The target is a bacterial class II glutamine amidotransferase.

Target sequence: MENHHPDAAGLKTLYKSLFASVAQMLNQYPGEYNFLLSNGQLLFAFTNHRQFMVMRGRSQMEGALFLTTLERGLSRDKWRRVAKATSRQGLLLAISGNDIILQEPL

Starting nanobody binder, numbered sequentially rather than by an antibody scheme: QVQLQESGGGLVQAGGSLRLSCKASGIILSRYLTTWYRQAPGKERELVALITRVGYTSTVDSVKGRFTISRDNVQNTVYLEMNNLKPEDTAVYYCNAENFLTGADYWGQGTQVTVSS

Folding the sequences together gives this model.
């Protein structure tokens, strides 16, 4: 049920492969990207031109991770930036359950 | 000038505990993916545990529930807490710090762990 935490060796291999693929794509096809990718166990998120914003849920959504790249209209007492913006590089996240487990600038 | 220094290894009886340390100089470990590896005589080096830049930790199945990796950012040190040690845990343990963007890949010299029956 909640046994989706990959073995450490598997996690490292998967993330290195995905990171390399995204880096290669950006090198070959420069542009603005904003995407999600799921392999059924992990959720990956990437943007190279927006700011990831996160919030923890309350009440019925207690502990849930909310993630968006839309800053307009967000309450800053709830929402925070994932990392300081890196305008040209991009940021790749890996999410397991309700936690960001990897955060890598490109 | 970058140096990773492992310590805390030694001889321990089966069922015992050890705490390994990997102290870094010349880099800030919280900016790296830090991994403990081990290599037993005649075997390939194998990944044991990792801690990510954001502090997420993971271990391989063979040590799950017995080993815990952690990081102390003030001490610039990553630890491997090893409990309920078994003879098959006998190996040289290595600390590795890696940054995939820059290609940085730093290794310590290793510390010997020997578990006797």
């Amino acid at each position: 049920m909640e046994n989706h935490h990959p073995d450490a060796a598997g996690l490292k291999t998967l993330y290195k492969s995905l990171f390399a693929s995204v880096a290669q794509m950006l090198n070959q096809y420069p542009g603005e990207y904003n995407f999600l990718l799921s392999n059924g166990q992990l959720l990956f998120a990437f943007t190279n031109h927006r700011q990831f914003m996160v919030m923890r849920g309350r009440s019925q959504m207690e502990g849930a991770l909310f993630l968006t790249t839309l800053e307009r209209g967000l309450s800053r007492d709830k929402w925070r930036r994932v990392a300081k913006a890196t305008s040209r590089q991009g940021l790749l996240l890996a999410i397991s359950g309700n936690d960001i487990i990897l955060q890598e600038p490109l | 000038q970058v140096q990773l220094q492992e310590s805390g290894g030694g001889l321990v009886q089966a069922g015992g505990s050890l705490r390994l340390s990997c102290k870094a100089s010349g880099i800030i470990l919280s900016r790296y993916l830090t991994t403990w590896y081990r290599q037993a005589p005649g075997k390939e080096r194998e990944l044991v545990a990792l801690i990510t830049r954001v502090g997420y930790t993971s271990t391989v199945d063979s040590v799950k529930g017995r080993f815990t990796i952690s990081r102390d950012n003030v001490q610039n040190t990553v630890y491997l807490e090893m409990n309920n040690l078994k003879p098959e845990d006998t190996a040289v343990y290595y600390c590795n710090a890696e940054n995939f963007l820059t290609g940085a890949d730093y290794w310590g010299q290793g510390t010997q762990v020997t578990v006797s029956s």

All structures and binding effects described here are computed predictions, not measurements.

Q: What do F100->M and L101->I do in the binder's CDR3?

A: They are predicted to diminish binding relative to the starting design. Binder F100 rests against target helix residues Y15, K16 and F19, while binder L101 meets target F19 and L106. The candidate has no reliable pose, perhaps because the new shapes fit this largely hydrophobic patch less well.

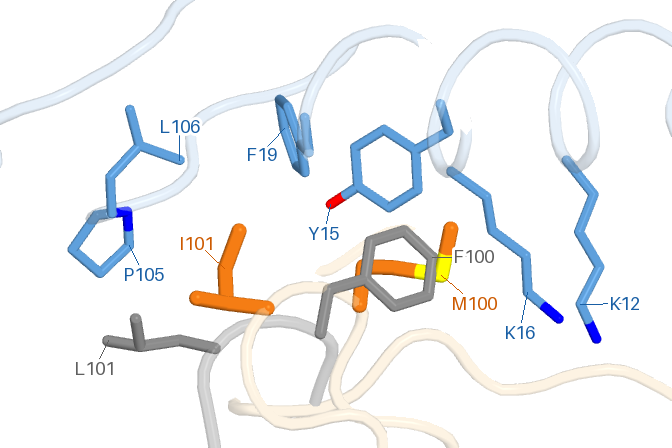
F100->M and L101->I are shown with old side chains gray, new ones orange, and target residues, including Y15, F19 and L106, blue. These views use one predicted model apiece and draw its polar contacts as dashes; the text follows the consensus of the predictions, so the two can differ.

Q: What about R53->V and T59->F in CDR2?

A: This candidate is far inferior by the score and cannot be placed confidently. Binder R53 only grazes target Q103, E104 and P105, as binder T59 does target D7 and A8. Such light contacts do not explain the drop.

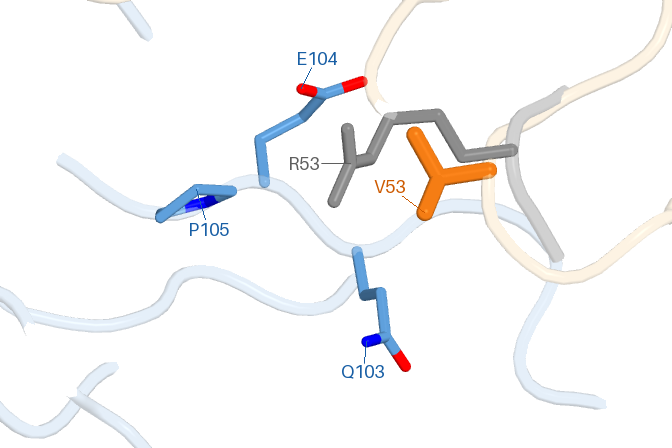
R53->V appears beside target Q103, E104 and P105.

Q: How do T52->D and T59->V fare in CDR2?

A: Binding is predicted to diminish, and the pose is uncertain. Binder T52 hydrogen-bonds to the backbone of target I101 and touches target L102. A charged aspartate may suit that nonpolar neighbor poorly, though neither swap is tested alone.

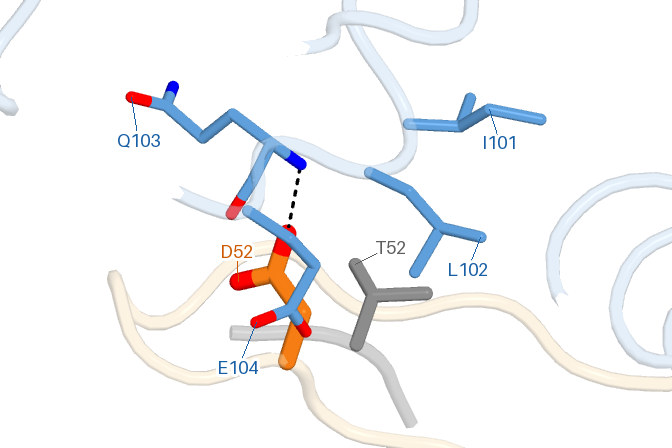
T52->D is shown with target I101 through E104.

Q: What follows from L33->A in CDR1 and Y56->V in CDR2?

A: The pair is predicted to diminish binding greatly. Binder L33 lies against target K12, and binder Y56 against target H5, L11 and I101. No dependable pose emerges, and the shorter side chains plausibly leave gaps.

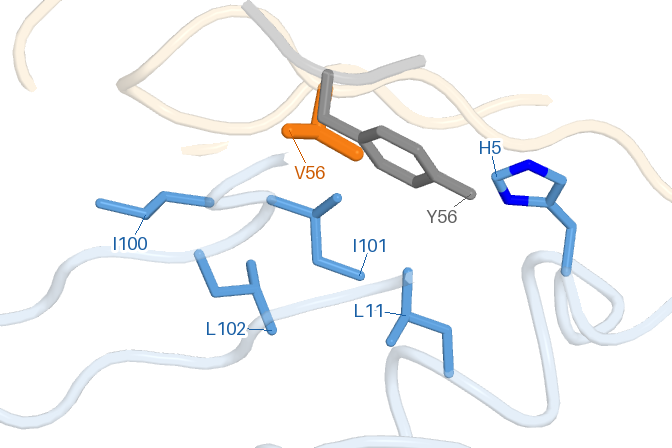
Y56->V is laid onto the earlier pose near target H5, L11 and I101.

Q: And L33->D with V54->P in CDR2?

A: By the score, this is far inferior, with no trustworthy pose. Aspartate could in principle pair with target K12, but it removes leucine's nonpolar surface. Binder V54 touches target strand residues I101 and Q103, and proline may distort the loop there.

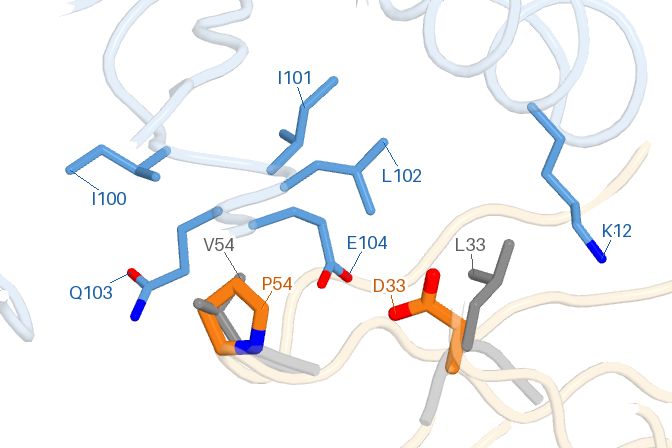
V54->P and L33->D appear with target K12, I101 and Q103.

Q: What happens with V54->F and S58->G in CDR2?

A: Predicted binding is essentially unchanged, so the starting design remains the current lead. Binder F54 keeps target Q103 but loses I101, and glycine gives up serine's hydrogen bonds to the target backbone at P6 and A8. Binder Y37 and T52 also lose hydrogen bonds, possibly offset by new packing against target L11, Y15 and A20.

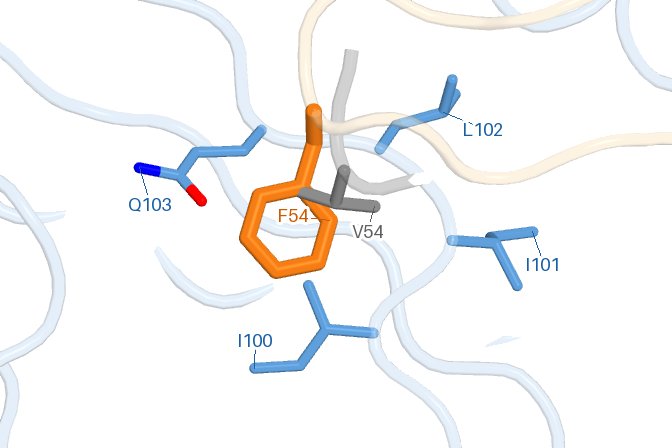
V54->F is drawn beside target I100 through Q103.

Q: How about T35->I in CDR1 with Y56->L?

A: These swaps are predicted to diminish binding sharply, and the pose is unresolved. Isoleucine lacks the hydroxyl that bonds binder T35 to target K12, while leucine replaces the ring lying against target H5, L11 and I101. Either loss could matter.

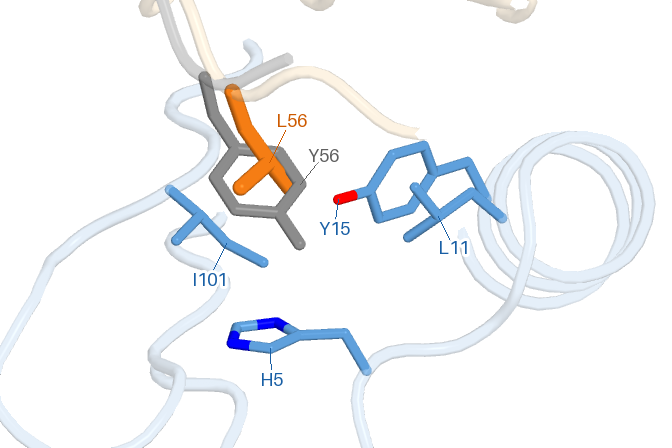
Y56->L appears with target H5, L11 and I101.

Q: What do Y56->F and S58->V do?

A: The candidate roughly ties by the score and is not kept. Binder F56 retains tyrosine's contacts with target H5, L11 and I101, suggesting that the ring matters more than its hydroxyl. Binder V58 touches target D7 and A8 without serine's hydrogen bonds, and other contacts show both gains and losses.

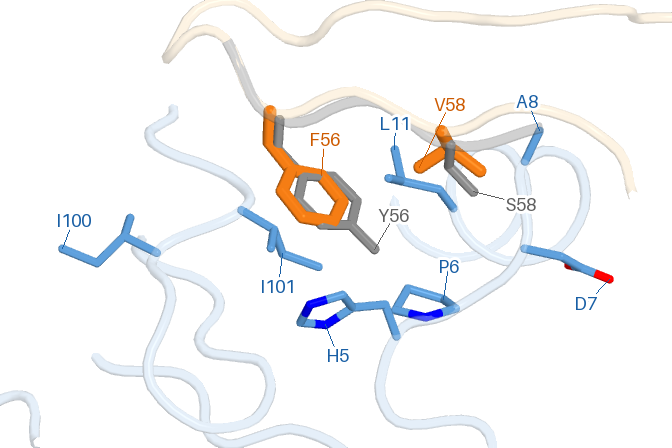
Y56->F and S58->V are shown near target H5, D7, A8, L11 and I101.

Q: What comes of T52->V, V54->I and, in CDR3, N99->G?

A: Together they are predicted to boost binding, and this becomes the current lead. Binder V52 gives up a hydrogen bond but meets target Y15 as well as L102. The longer binder I54 adds target L102 to I101 and Q103. Fuller hydrophobic packing may explain the gain, though binder G99, without a stable target contact, could contribute through loop shape.

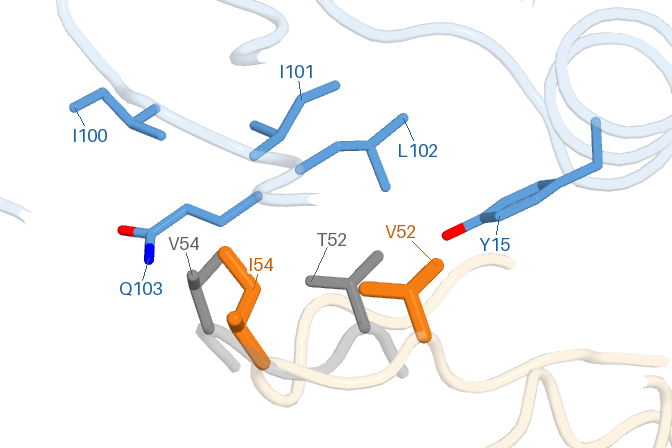
V54->I and T52->V appear with target Y15 and I100 through Q103.

Q: How do V52->I and I54->A compare with the current lead?

A: The result is far inferior by the score and lacks a convincing pose. Alanine probably cannot span target I101 through Q103, while the bulkier binder I52 may crowd target Y15 and L102.

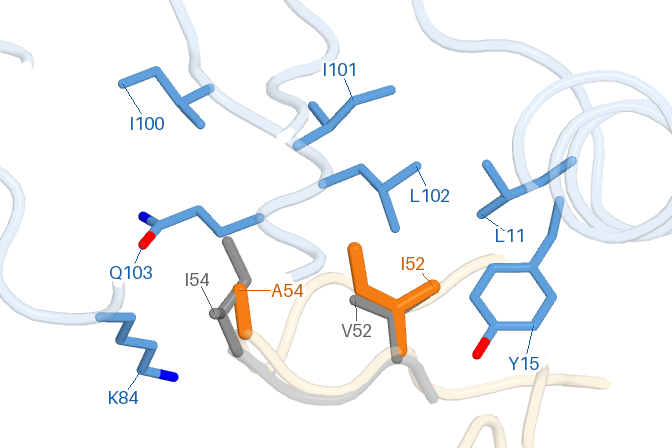
V52->I and I54->A are drawn near target Y15, I101, L102 and Q103.

Q: What about L33->A with I54->V?

A: Binding is predicted to diminish steeply, with no reliable placement. In the current lead, binder L33 touches target K12 and Y15, which alanine may not reach. Valine at binder position 54 is tolerated in the starting design, so suspicion leans toward alanine, without proof.

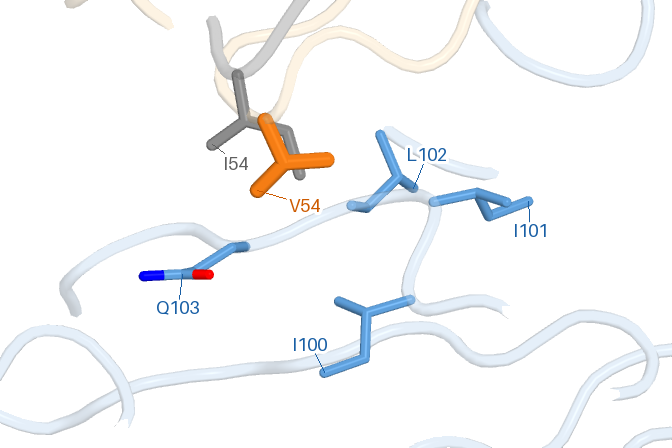
I54->V is shown beside target I100 through Q103.

Q: What follows from L50->I in CDR2 and E98->D in CDR3?

A: This candidate is superior by the score, and both swaps carry forward. Binder I50 adds target K12 to leucine's contacts with A8 and L11. Binder D98 forms salt bridges with target K12 and K16, where glutamate reaches only K12 in the previous lead. A closer fit to the helix may outweigh lost contacts from binder T35 and F100.

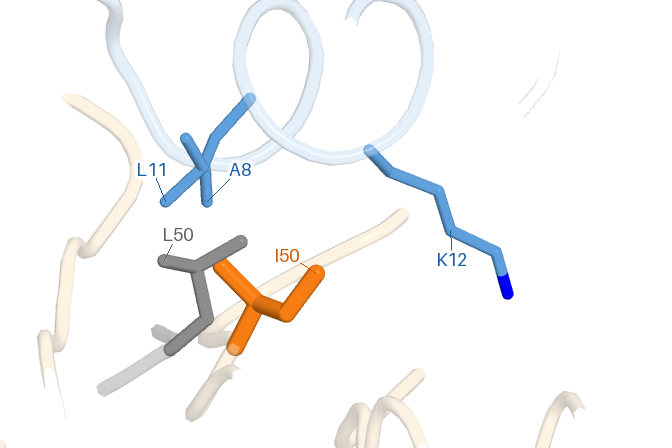
L50->I appears with target A8, L11 and K12.

Q: How do L33->W and the reversal I50->L fare?

A: They are predicted to boost binding and give a new current lead. Binder L33 by now touches only target Y15, whereas tryptophan reaches target K12, Y15, L102 and E104 and hydrogen-bonds to E104. Its broad ring spans helix and strand, a plausible source of the gain. Binder L50 keeps target A8 and K12 but loses L11.

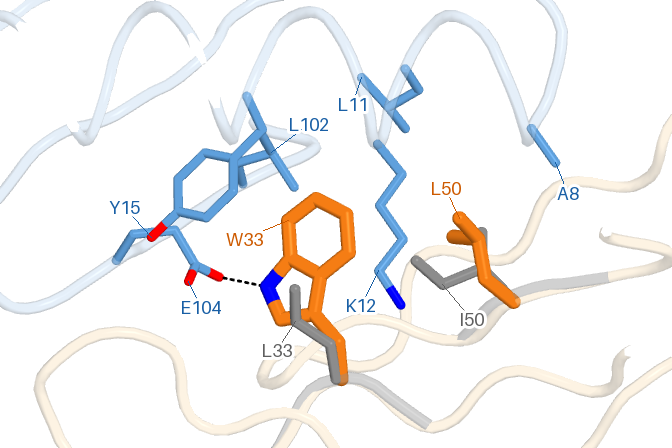
L33->W and I50->L are shown near target K12, Y15, L102 and E104, with the old binder laid onto the new pose.

Q: What happens with D98->L and T102->I in CDR3?

A: Superior by the score, this candidate becomes the current lead. Binder L98 only brushes target K12, giving up aspartate's salt bridge. Binder I102 has no lasting contact, where threonine grazes target P105. Other contacts disappear too, so the interface does not explain the gain.

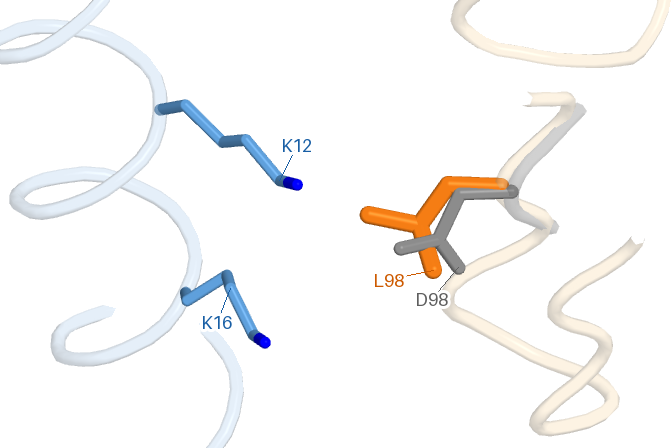
D98->L is drawn beside target K12 and K16.

Q: What do R53->H and I54->S do?

A: They are predicted to diminish binding greatly, leaving the pose in doubt. Binder R53 now lies against target E104 and P105, and binder I54 covers target I100 through Q103. Small, polar serine probably sacrifices that packing, while histidine lacks arginine's reach and dependable charge.

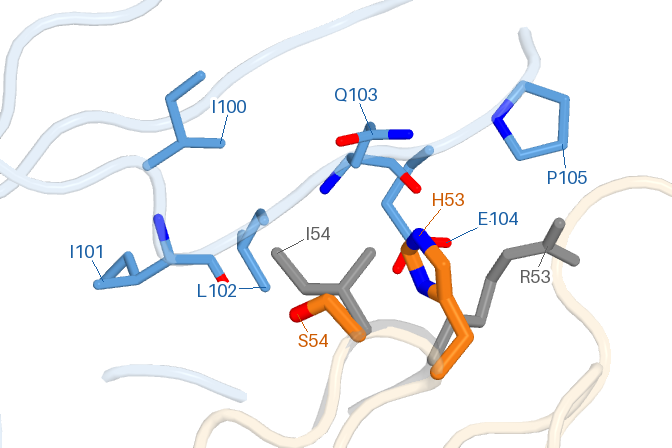
R53->H and I54->S are laid onto the earlier pose beside target I100 through P105.

Q: And R53->W with Y56->W?

A: The score rates this far inferior, and no credible pose emerges. Tryptophan removes the positive charge beside target E104, and may be too bulky where binder Y56 meets target L11 and I101.

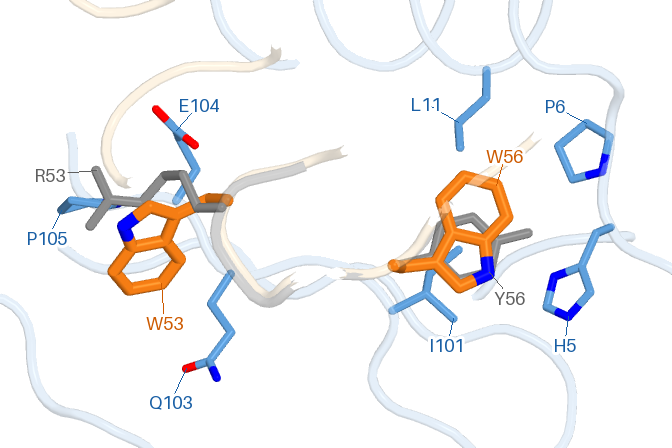
R53->W and Y56->W appear with target L11, I101, E104 and P105.

The best design overall, far superior to the start by the score, carries L33->W, T52->V, V54->I, E98->L, N99->G and T102->I.

Final sequence: QVQLQESGGGLVQAGGSLRLSCKASGIILSRYWTTWYRQAPGKERELVALIVRIGYTSTVDSVKGRFTISRDNVQNTVYLEMNNLKPEDTAVYYCNALGFLIGADYWGQGTQVTVSS

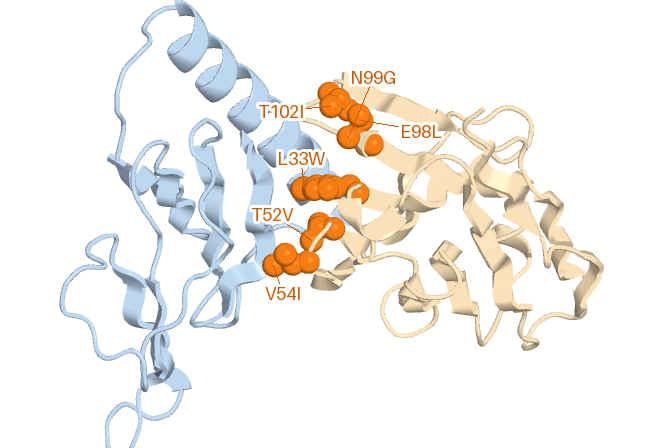
The final complex shows the target in pale blue, the binder in pale orange and the changed side chains as orange spheres.

The predictions favor a binder that covers both the target's helix face from A8 to F19 and its strand from I100 to L106. On the binder, that means tryptophan at 33 bridging the two, valine at 52 and isoleucine at 54 against the strand, arginine at 53, and tyrosine or phenylalanine at 56. Binder F100 and L101 supply further hydrophobic packing, while framework Y37 and L47 meet target K12. An acid at binder position 98 appears dispensable.

The predictions disfavor alanine or aspartate at binder position 33, alanine, serine or proline at 54, aliphatic residues or tryptophan at 56, and the replacements tried at 53. Because every candidate combines swaps, these preferences remain inferences.